The target is a DUF2384 domain-containing protein from Rhizobiaceae, and the sequence used here may represent just one of its domains. The binding site is a helical surface that mixes small and aliphatic side chains with charged ones, many of them basic. The binder is a nanobody.

Target sequence: MRTSANMPIRQRLEVASHGQIHSYNGTTVLELTKLGFSVEELHRFVAPRRTLARRIANGEPLTIGENDGALRVARVMKLAERVFGDIGRAQKWLRKPNRGMQGIVPIDLLEAESGAVLVEQALHQIDHGIYV

Starting nanobody sequence: QVQLQESGGGLVQAGGSLRLSCAVSGSNYRLLMVGWYRQAPGKQREFVASIYSDGSISYRDSVKGRFTISRDNAKNTVYLQMNSLKPEDTAVYYCNAIFYDEDEDEDLREYWGQGTQVTVSS

Predicted starting complex, target first:
């Protein structure tokens, strides 16, 4: 695996998304804040504070698990943005208790892949106009 | 104490230009990223542009090609050149910075400026 510090962050993200190979590193994981996640929430989904700070400060590669966490929240948020048409509305929906999920707050399910799948299912139901 | 001071906002006609500045002061911490966000009345704050310590740059799609972010390391200042302005660009623009704080248990620090108003009339 090769990391290029001189390649623009946007271009690196575009290459990963287009080539179906998605990889964050310390330089690019902050792009999640552009989706409306706080730096504090990156500690929740990606890596603990000291570990994440070091990866970001030094441009270190994320581990497989850290990268999977970053990709998961990005994947769900991109779907939510598409469904609601707006990052702000998507973030509000993620943070409210959801009756279809027995009162669980959708963002709390994003710590694991199995929870993220449930959130994606709910988003697809909304997208297809299913009334519940 | 870290401080972010925005300037350069104002009233401009559609098609015009403005240059925003964000002066970064008060920190021995390592600066990792400076970005610009904007918030129109009744809307959520949204990302506009960012520049990282490695020189990498990112833009919101709707401003790509019209806005340019740049950094003057000697002045510790980040600029947002806004060309071909449209009424939908009207918002308060906020500077955002993330630092690496080596001296504390929590190693990332995020700071926001007070904002500068940009108003684009039709």
């Amino acid at each position: 695996m090769r990391t290029s510090a001189n390649m623009p962050i946007r271009q690196r993200l575009e290459v990963a998304s287009h080539g179906q190979i998605h990889s964050y590193n310390g330089t690019t994981v902050l792009e999640l804040t552009k989706l409306g996640f706080s730096v504090e929430e990156l500690h929740r989904f990606v890596a603990p504070r000291r570990t994440l700070a070091r990866r970001i400060a030094n441009g270190e590669p994320l581990t497989i698990g850290e990268n999977d966490g970053a990709l998961r929240v990005a994947r769900v948020m991109k779907l939510a943005e598409r469904v609601f048409g707006d990052i702000g509305r998507a973030q509000k929906w993620l943070r409210k208790p959801n009756r279809g999920m027995q009162g669980i707050v959708p963002i709390d399910l994003l710590e694991a892949e199995s929870g993220a799948v449930l959130v994606e299912q709910a988003l697809h139901q909304i997208d297809h106009g299913i009334y519940v | 104490q870290v401080q972010l001071q925005e300037s350069g906002g104002g009233l401009v006609q559609a098609g015009g230009s403005l240059r925003l500045s964000c002066a970064v002061s008060g920190s021995n911490y390592r600066l990792l990223m400076v970005g610009w966000y904007r918030q129109a009345p009744g809307k959520q704050r949204e990302f506009v542009a960012s520049i990282y310590s490695d020189g990498s740059i990112s833009y919101r799609d709707s401003v790509k090609g019209r806005f340019t972010i740049s950094r003057d390391n000697a002045k510790n200042t980040v600029y947002l050149q806004m060309n071909s302005l449209k009424p939908e660009d009207t918002a308060v623009y906020y500077c955002n910075a993330i630092f690496y704080d080596e001296d504390e248990d929590e190693d990332l620090r995020e700071y926001w400026g007070q904002g500068t108003q940009v108003t684009v009339s039709s």

The structures and binding outcomes described here are all computed, and none is measured. Residues are numbered sequentially along each chain, without an antibody numbering scheme.

In the starting model, the nanobody's CDR1 meets target A57 and N58, and CDR2 meets target L30 and K34. CDR3 lies against target L30, V39, A53, I56 and A57, while the framework touches target K34 and G88. All changes are made in the nanobody. Each design is compared with the reference, the best design up to that point, which is initially the starting sequence.

## Design 1: D107E

With D107E in CDR3, predicted affinity is essentially unchanged. The original aspartate only grazes target A53, whereas the longer glutamate lies against target R49 and forms a salt bridge with it. The backbone of nanobody D105 also gains a hydrogen bond to target R50. Exposed polar contacts compete with water, which may explain why these bring no net benefit. The change is not kept.

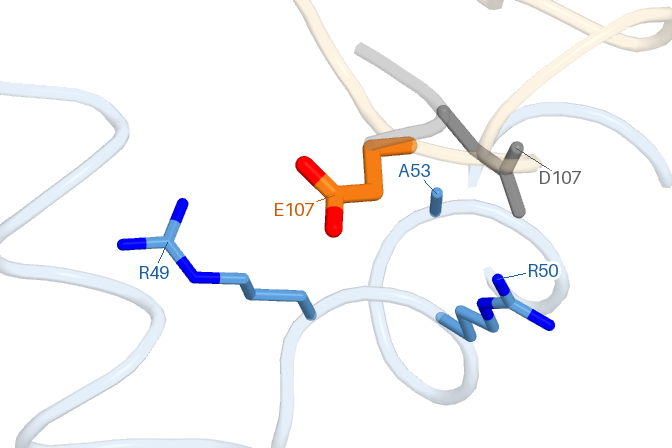
D107E near target R49, R50 and A53, with the old side chain in gray, the new one in orange and target residues in blue. The close-ups each come from a single predicted structure, whose polar contacts are dashed; the description keeps to bonds found in a majority of the models.

## Design 2: Y100V

Y100V, also in CDR3, makes predicted binding much weaker. The tyrosine rests on target A53 and A57, whose small side chains leave room for a broad ring against the helix. With valine, the complex has no reliable predicted arrangement. A short, branched side chain probably cannot cover the same surface, and Y100 stays.

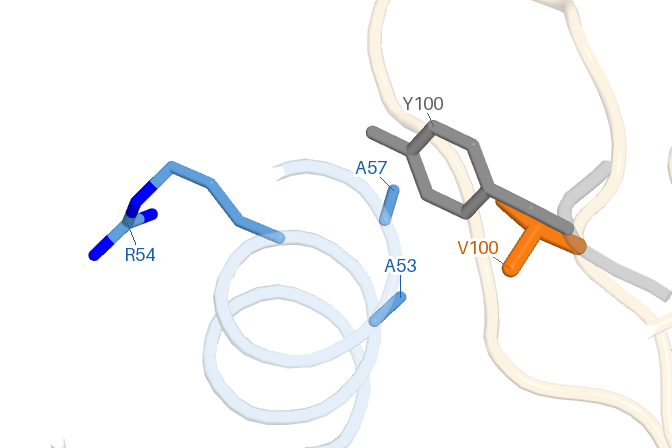
Y100V beside target A53, R54 and A57.

## Design 3: Y52F

The CDR2 change Y52F comes out level in the prediction. Phenylalanine preserves the tyrosine's contact with target L30 and also touches target I56. The hydroxyl therefore seems dispensable, and the added nonpolar contact offers no evident advantage. The reference remains the starting sequence.

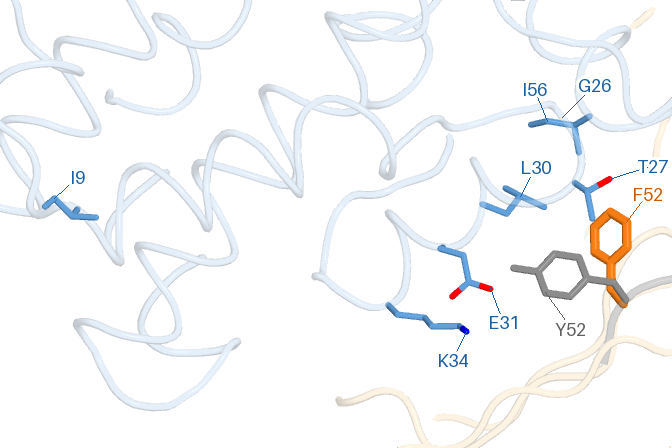
Y52F with target L30, E31, K34 and I56 among the surrounding residues.

## Design 4: L32Y

Predicted affinity decreases sharply with L32Y in CDR1. The leucine sits against target A57, which nanobody R30 and Y100 also contact, and the tyrosine variant cannot be placed on the target with confidence. A larger, rigid ring may not fit in this shared space. Leucine is retained.

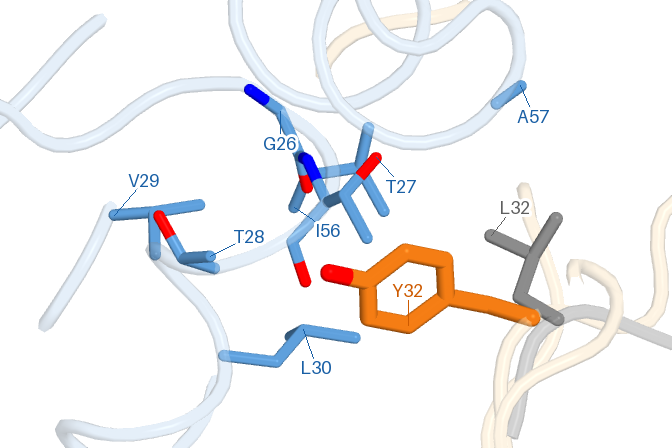
L32Y, superimposed on the reference pose, near target L30, I56 and A57.

## Design 5: R30Y

R30Y in CDR1 comes out far behind in the prediction. Arginine does two jobs here, lying against target A57 and hydrogen bonding to target N58. The variant yields no dependable model of the complex. Tyrosine can both pack and form hydrogen bonds, but its stiff ring may be unable to do so in the same places. The change is discarded.

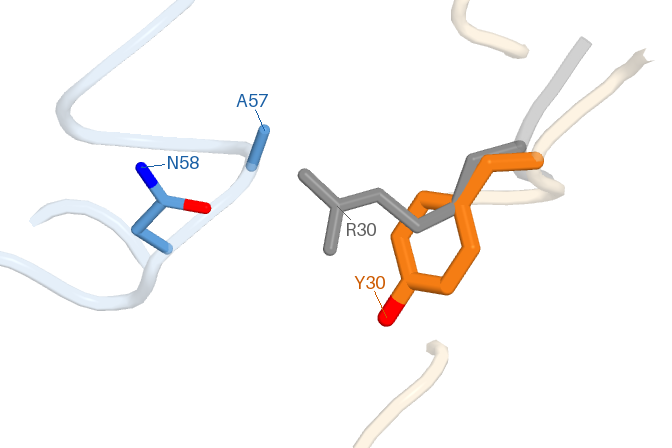
R30Y, overlaid on the reference pose, beside target A57 and N58.

## Design 6: R30H

For R30H, predicted affinity is much lower. The arginine's contacts with target A57 and N58 give way to an uncertain binding geometry. Histidine has nitrogens capable of hydrogen bonding, but it is shorter and usually uncharged, so it plausibly falls short of what the arginine reaches. R30 remains.

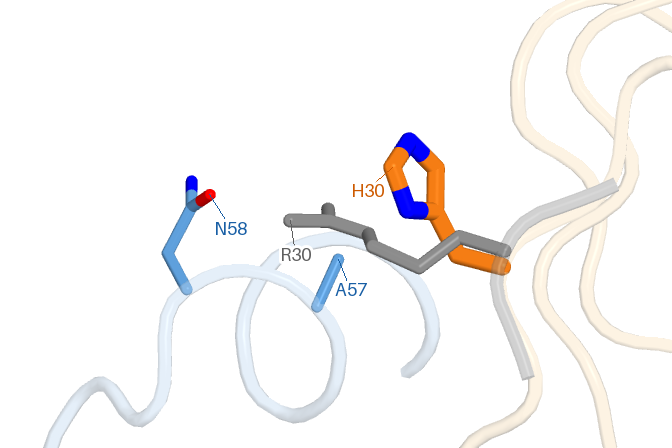
R30H next to target A57 and N58.

## Design 7: Y52L/S56T/Y59T/Y100R

Y52L/S56T/Y59T/Y100R combines three changes in CDR2 with one in CDR3, and predicted binding is weaker. In the reference, nanobody S56 and Y59 have no persistent target contact, while Y52 touches target L30 and Y100 covers target A53 and A57. The variant has no well-defined pose. Replacing the ring at 100 with a positive charge near a basic helix is a plausible cause, although the four effects cannot be separated. None of the changes is kept.

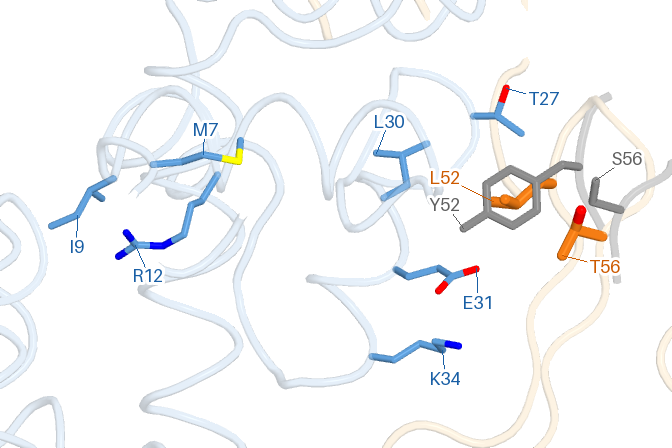
The Y52L and S56T changes, with target residues including T27, L30, E31 and K34.

## Design 8: L32G/Y59H/E106L/L108I

L32G/Y59H/E106L/L108I, spread over all three CDRs, is expected to hurt binding greatly. Nanobody Y59 makes no lasting contact and E106 only brushes target R49, but L32 packs against target A57 and L108 against target V39, A53 and I56. No trustworthy complex emerges for the variant. Glycine removes one packing side chain and isoleucine reshapes the other, so either could contribute. The reference is unchanged.

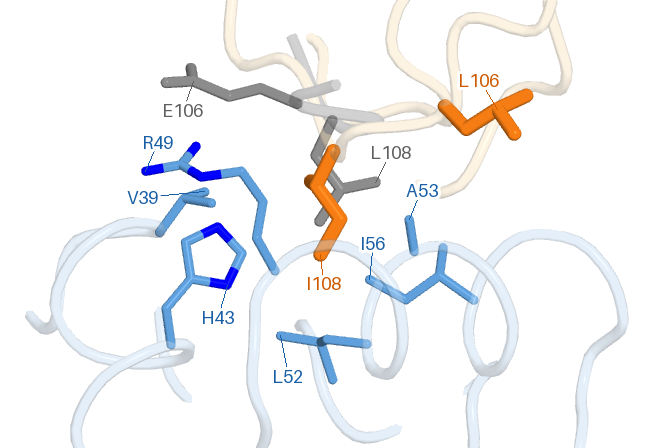
The L108I and E106L changes near target V39, R49, A53 and I56.

## Design 9: L108Q

Predicted affinity decreases with the single CDR3 change L108Q. Leucine occupies the nonpolar patch formed by target V39, A53 and I56, whereas the glutamine variant has no clear placement. The two side chains are similar in size, which suggests that polarity is the difficulty: an amide gives up water here and finds no hydrogen-bonding partner among those side chains. L108 is retained.

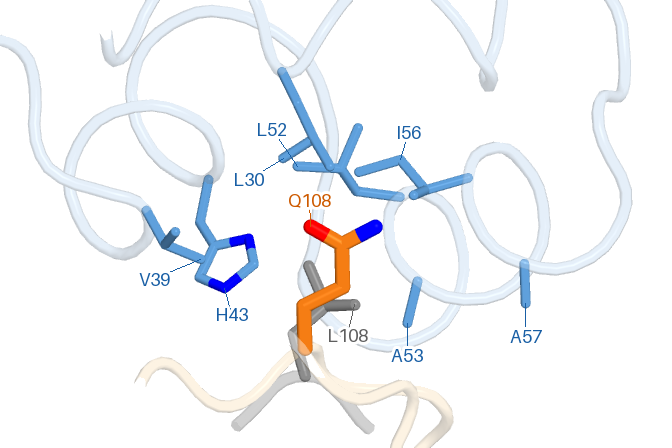
L108Q, superimposed on the reference pose, among target V39, A53 and I56.

## Design 10: R30Q

R30Q in CDR1 comes out behind in the prediction, though less severely than the tyrosine and histidine variants. Again, the model gives no reliable pose from which to read new contacts. Glutamine is flexible and donates hydrogen bonds, so it may partly imitate arginine at target A57 and N58, but it lacks the full length and the charge. Arginine stays.

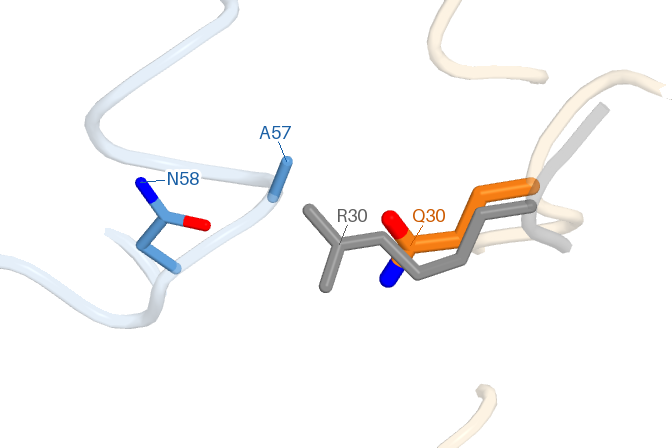
R30Q alongside target A57 and N58.

## Design 11: Y29G/D105T/E106G/E110S

With Y29G/D105T/E106G/E110S, predicted affinity is higher. Position 29 in CDR1 has no steady target contact before or after. In CDR3, the faint contact of D105 with target R50 becomes a backbone hydrogen bond from T105. E106 grazes target R49, whereas G106 grazes target R50 and A53, and S110 lightly touches target E40 as well as the V39 that E110 touches.

Removing three acidic side chains may reduce repulsion within this very acidic loop, and glycine may let it settle more easily against the helix. No single change can be given the credit. All four are carried forward in the new reference.

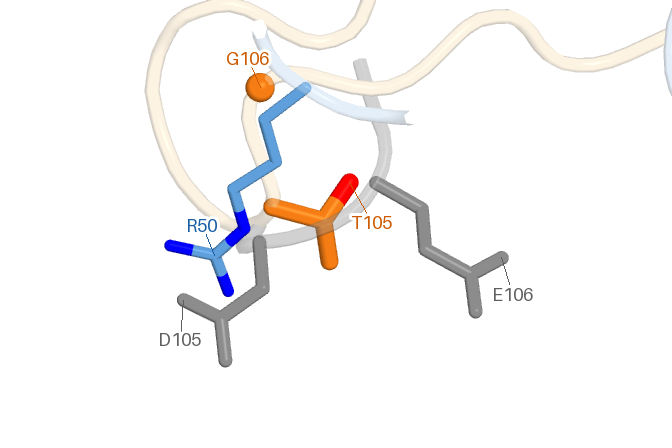
The E106G and D105T changes near target R50, with the two binders superimposed.

## Design 12: D107E

When D107E is made in the new reference, predicted affinity increases. Here the aspartate already lies against target R49 and forms a salt bridge, while the glutamate keeps the packing without the bridge. These contacts do not explain the gain. The comparison with design 1 does show that the same change can have different predicted effects in different sequence backgrounds. E107 joins the reference.

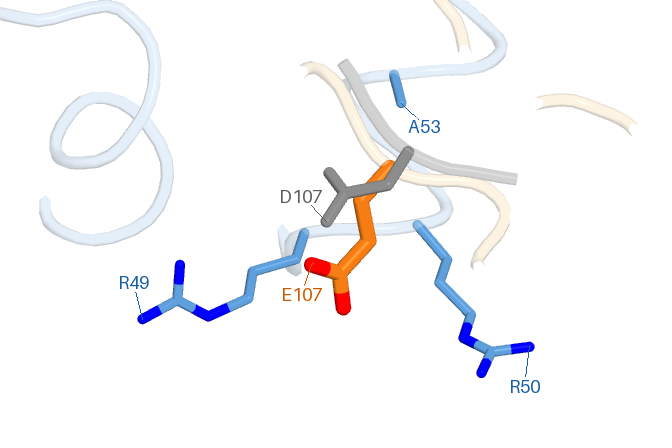
D107E in the altered CDR3, near target R49, R50 and A53.

## Design 13: S50Y/I57Y/S58Y/L108K

Predicted binding is far weaker for S50Y/I57Y/S58Y/L108K. In the reference CDR2, S50 and S58 lightly touch target K34 and I57 has no stable target contact. The variant cannot be positioned with any certainty. Three new rings could crowd this region, and lysine at 108 would bring a charge to the nonpolar patch of target V39, A53 and I56. The latter agrees with L108Q, but is not tested alone. The set is discarded.

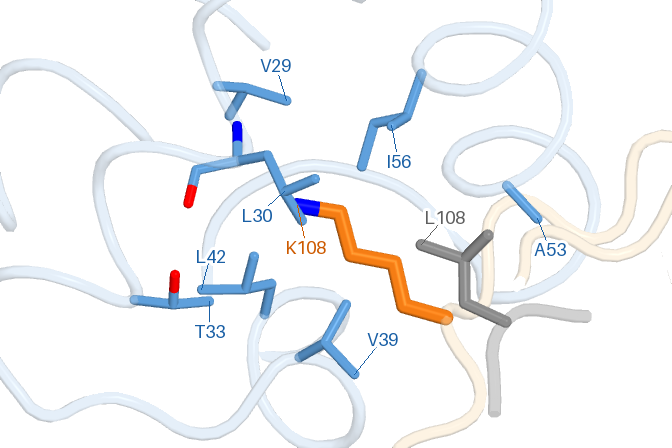
L108K, overlaid on the reference pose, near target V39, A53 and I56.

## Design 14: I57V

I57V in CDR2 leaves predicted affinity about the same. Neither side chain makes a consistent contact with the target, so removing a methyl group would be expected to matter little. The reference keeps isoleucine.

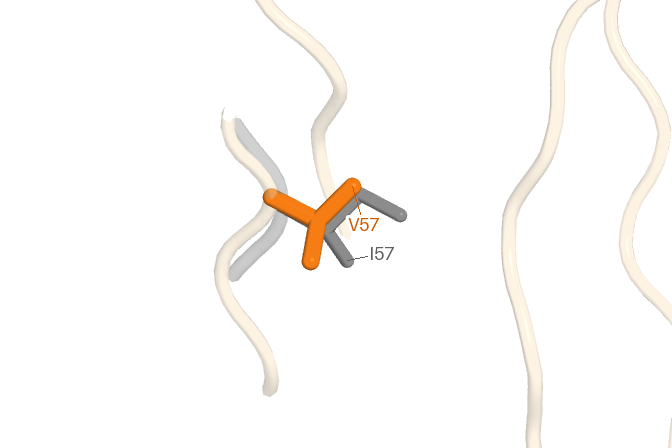
I57V, with no target residue close enough to be drawn.

## Design 15: Y100I

Y100I lowers predicted affinity by a wide margin. In the current reference this CDR3 tyrosine spans target A53, R54 and A57, and with isoleucine the pose becomes uncertain. Together with Y100V, the result suggests that hydrophobicity alone is insufficient and that the ring's reach or flat shape matters. Y100 is retained.

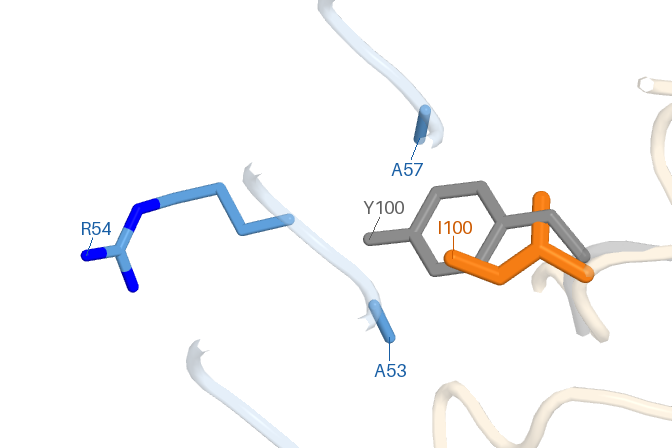
Y100I beside target A53, R54 and A57.

## Design 16: Y52D

Y52D in CDR2 comes out ahead in the prediction. The reference tyrosine packs against target L30 and hydrogen bonds to target E31, whereas aspartate makes no sustained target contact. Elsewhere, nanobody S58 now packs against target K34, and Y100 loses its contact with target R54.

The contacts do not fully account for the gain. Removing the ring may let CDR2 sit differently against target K34, and the negative charge may suit that lysine from a distance. Either would be compatible with the neutral result of Y52F. D52 becomes part of the reference.

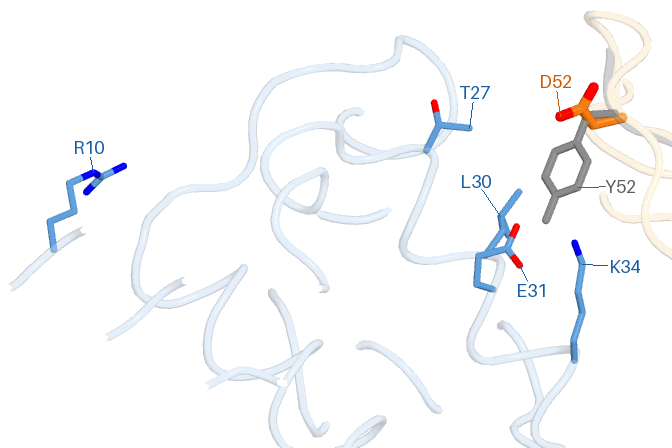
Y52D with target L30, E31 and K34 among the nearby residues.

## Design 17: R30N/I98L/G106R/L108N

Predicted affinity falls steeply with R30N/I98L/G106R/L108N. In the reference, R30 hydrogen bonds to target N58 and to the backbone of target A57. In CDR3, I98 touches target V39, G106 skims target R49, R50 and A53, and L108 covers its nonpolar patch. The variant gives no credible pose. Shortening R30, making position 108 polar and placing an arginine near the target's arginines could each be costly, but their shares and that of I98L are unknown. None is adopted.

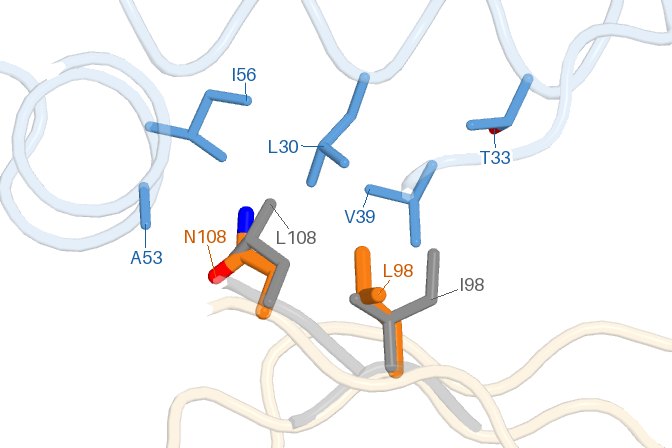
The L108N and I98L changes, superimposed on the reference pose, near target L30, V39, A53 and I56.

## Design 18: R30L/S50A/S58N/G106N

R30L/S50A/S58N/G106N is expected to hurt binding substantially. In the reference, nanobody S58 packs against and hydrogen bonds to target K34, while S50 and G106 make only glancing contacts. The variant's placement is unresolved. Leucine cannot supply the side-chain hydrogen bonds of R30, and the earlier single changes make that a likely factor, although the other three may contribute. The reference stands.

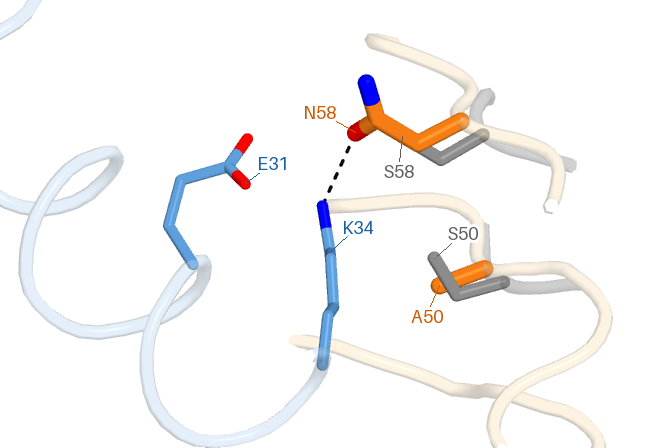
The S58N and S50A changes near target E31 and K34.

## What the target favors

The best design overall is design 16, which carries Y29G/Y52D/D105T/E106G/D107E/E110S. Its predicted affinity is much higher than that of the starting nanobody, and its interface is modelled with confidence.

Final nanobody sequence: QVQLQESGGGLVQAGGSLRLSCAVSGSNGRLLMVGWYRQAPGKQREFVASIDSDGSISYRDSVKGRFTISRDNAKNTVYLQMNSLKPEDTAVYYCNAIFYDEDETGELRSYWGQGTQVTVSS

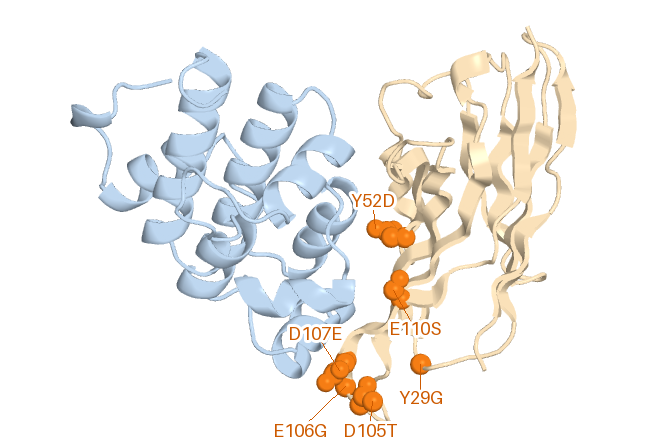
The final complex, with the target in pale blue, the nanobody in pale orange and side chains that differ from the start as orange spheres.

The predictions favor an interface built around nanobody positions 30, 32, 100 and 108. Arginine at 30 reaches target A57 and N58, and leucine at 32 packs beside it on target A57. Tyrosine at 100 covers target A53 and A57, and leucine at 108 fills the patch of target V39, A53 and I56.

Around this core, nanobody M33 touches target L30 and I98 touches target V39. Nanobody S58 and F47 meet target K34, framework Y37 hydrogen bonds to the backbone of target T33, and framework Q44 rests on target G88. These contacts are modelled, but their individual importance is untested. At the edges, the predictions favor aspartate over tyrosine at 52 and a less acidic CDR3, introduced together with G29. In that loop, T105 and S110 make backbone hydrogen bonds to target R50 and E40, and E107 lies against target R49.

The predictions argue against replacing R30, putting a bulky ring at 32, exchanging Y100 for a branched aliphatic side chain, or making position 108 polar. They also give little reason to add contacts for their own sake, since a new salt bridge can leave predicted affinity unchanged and the loss of a contacting ring can raise it.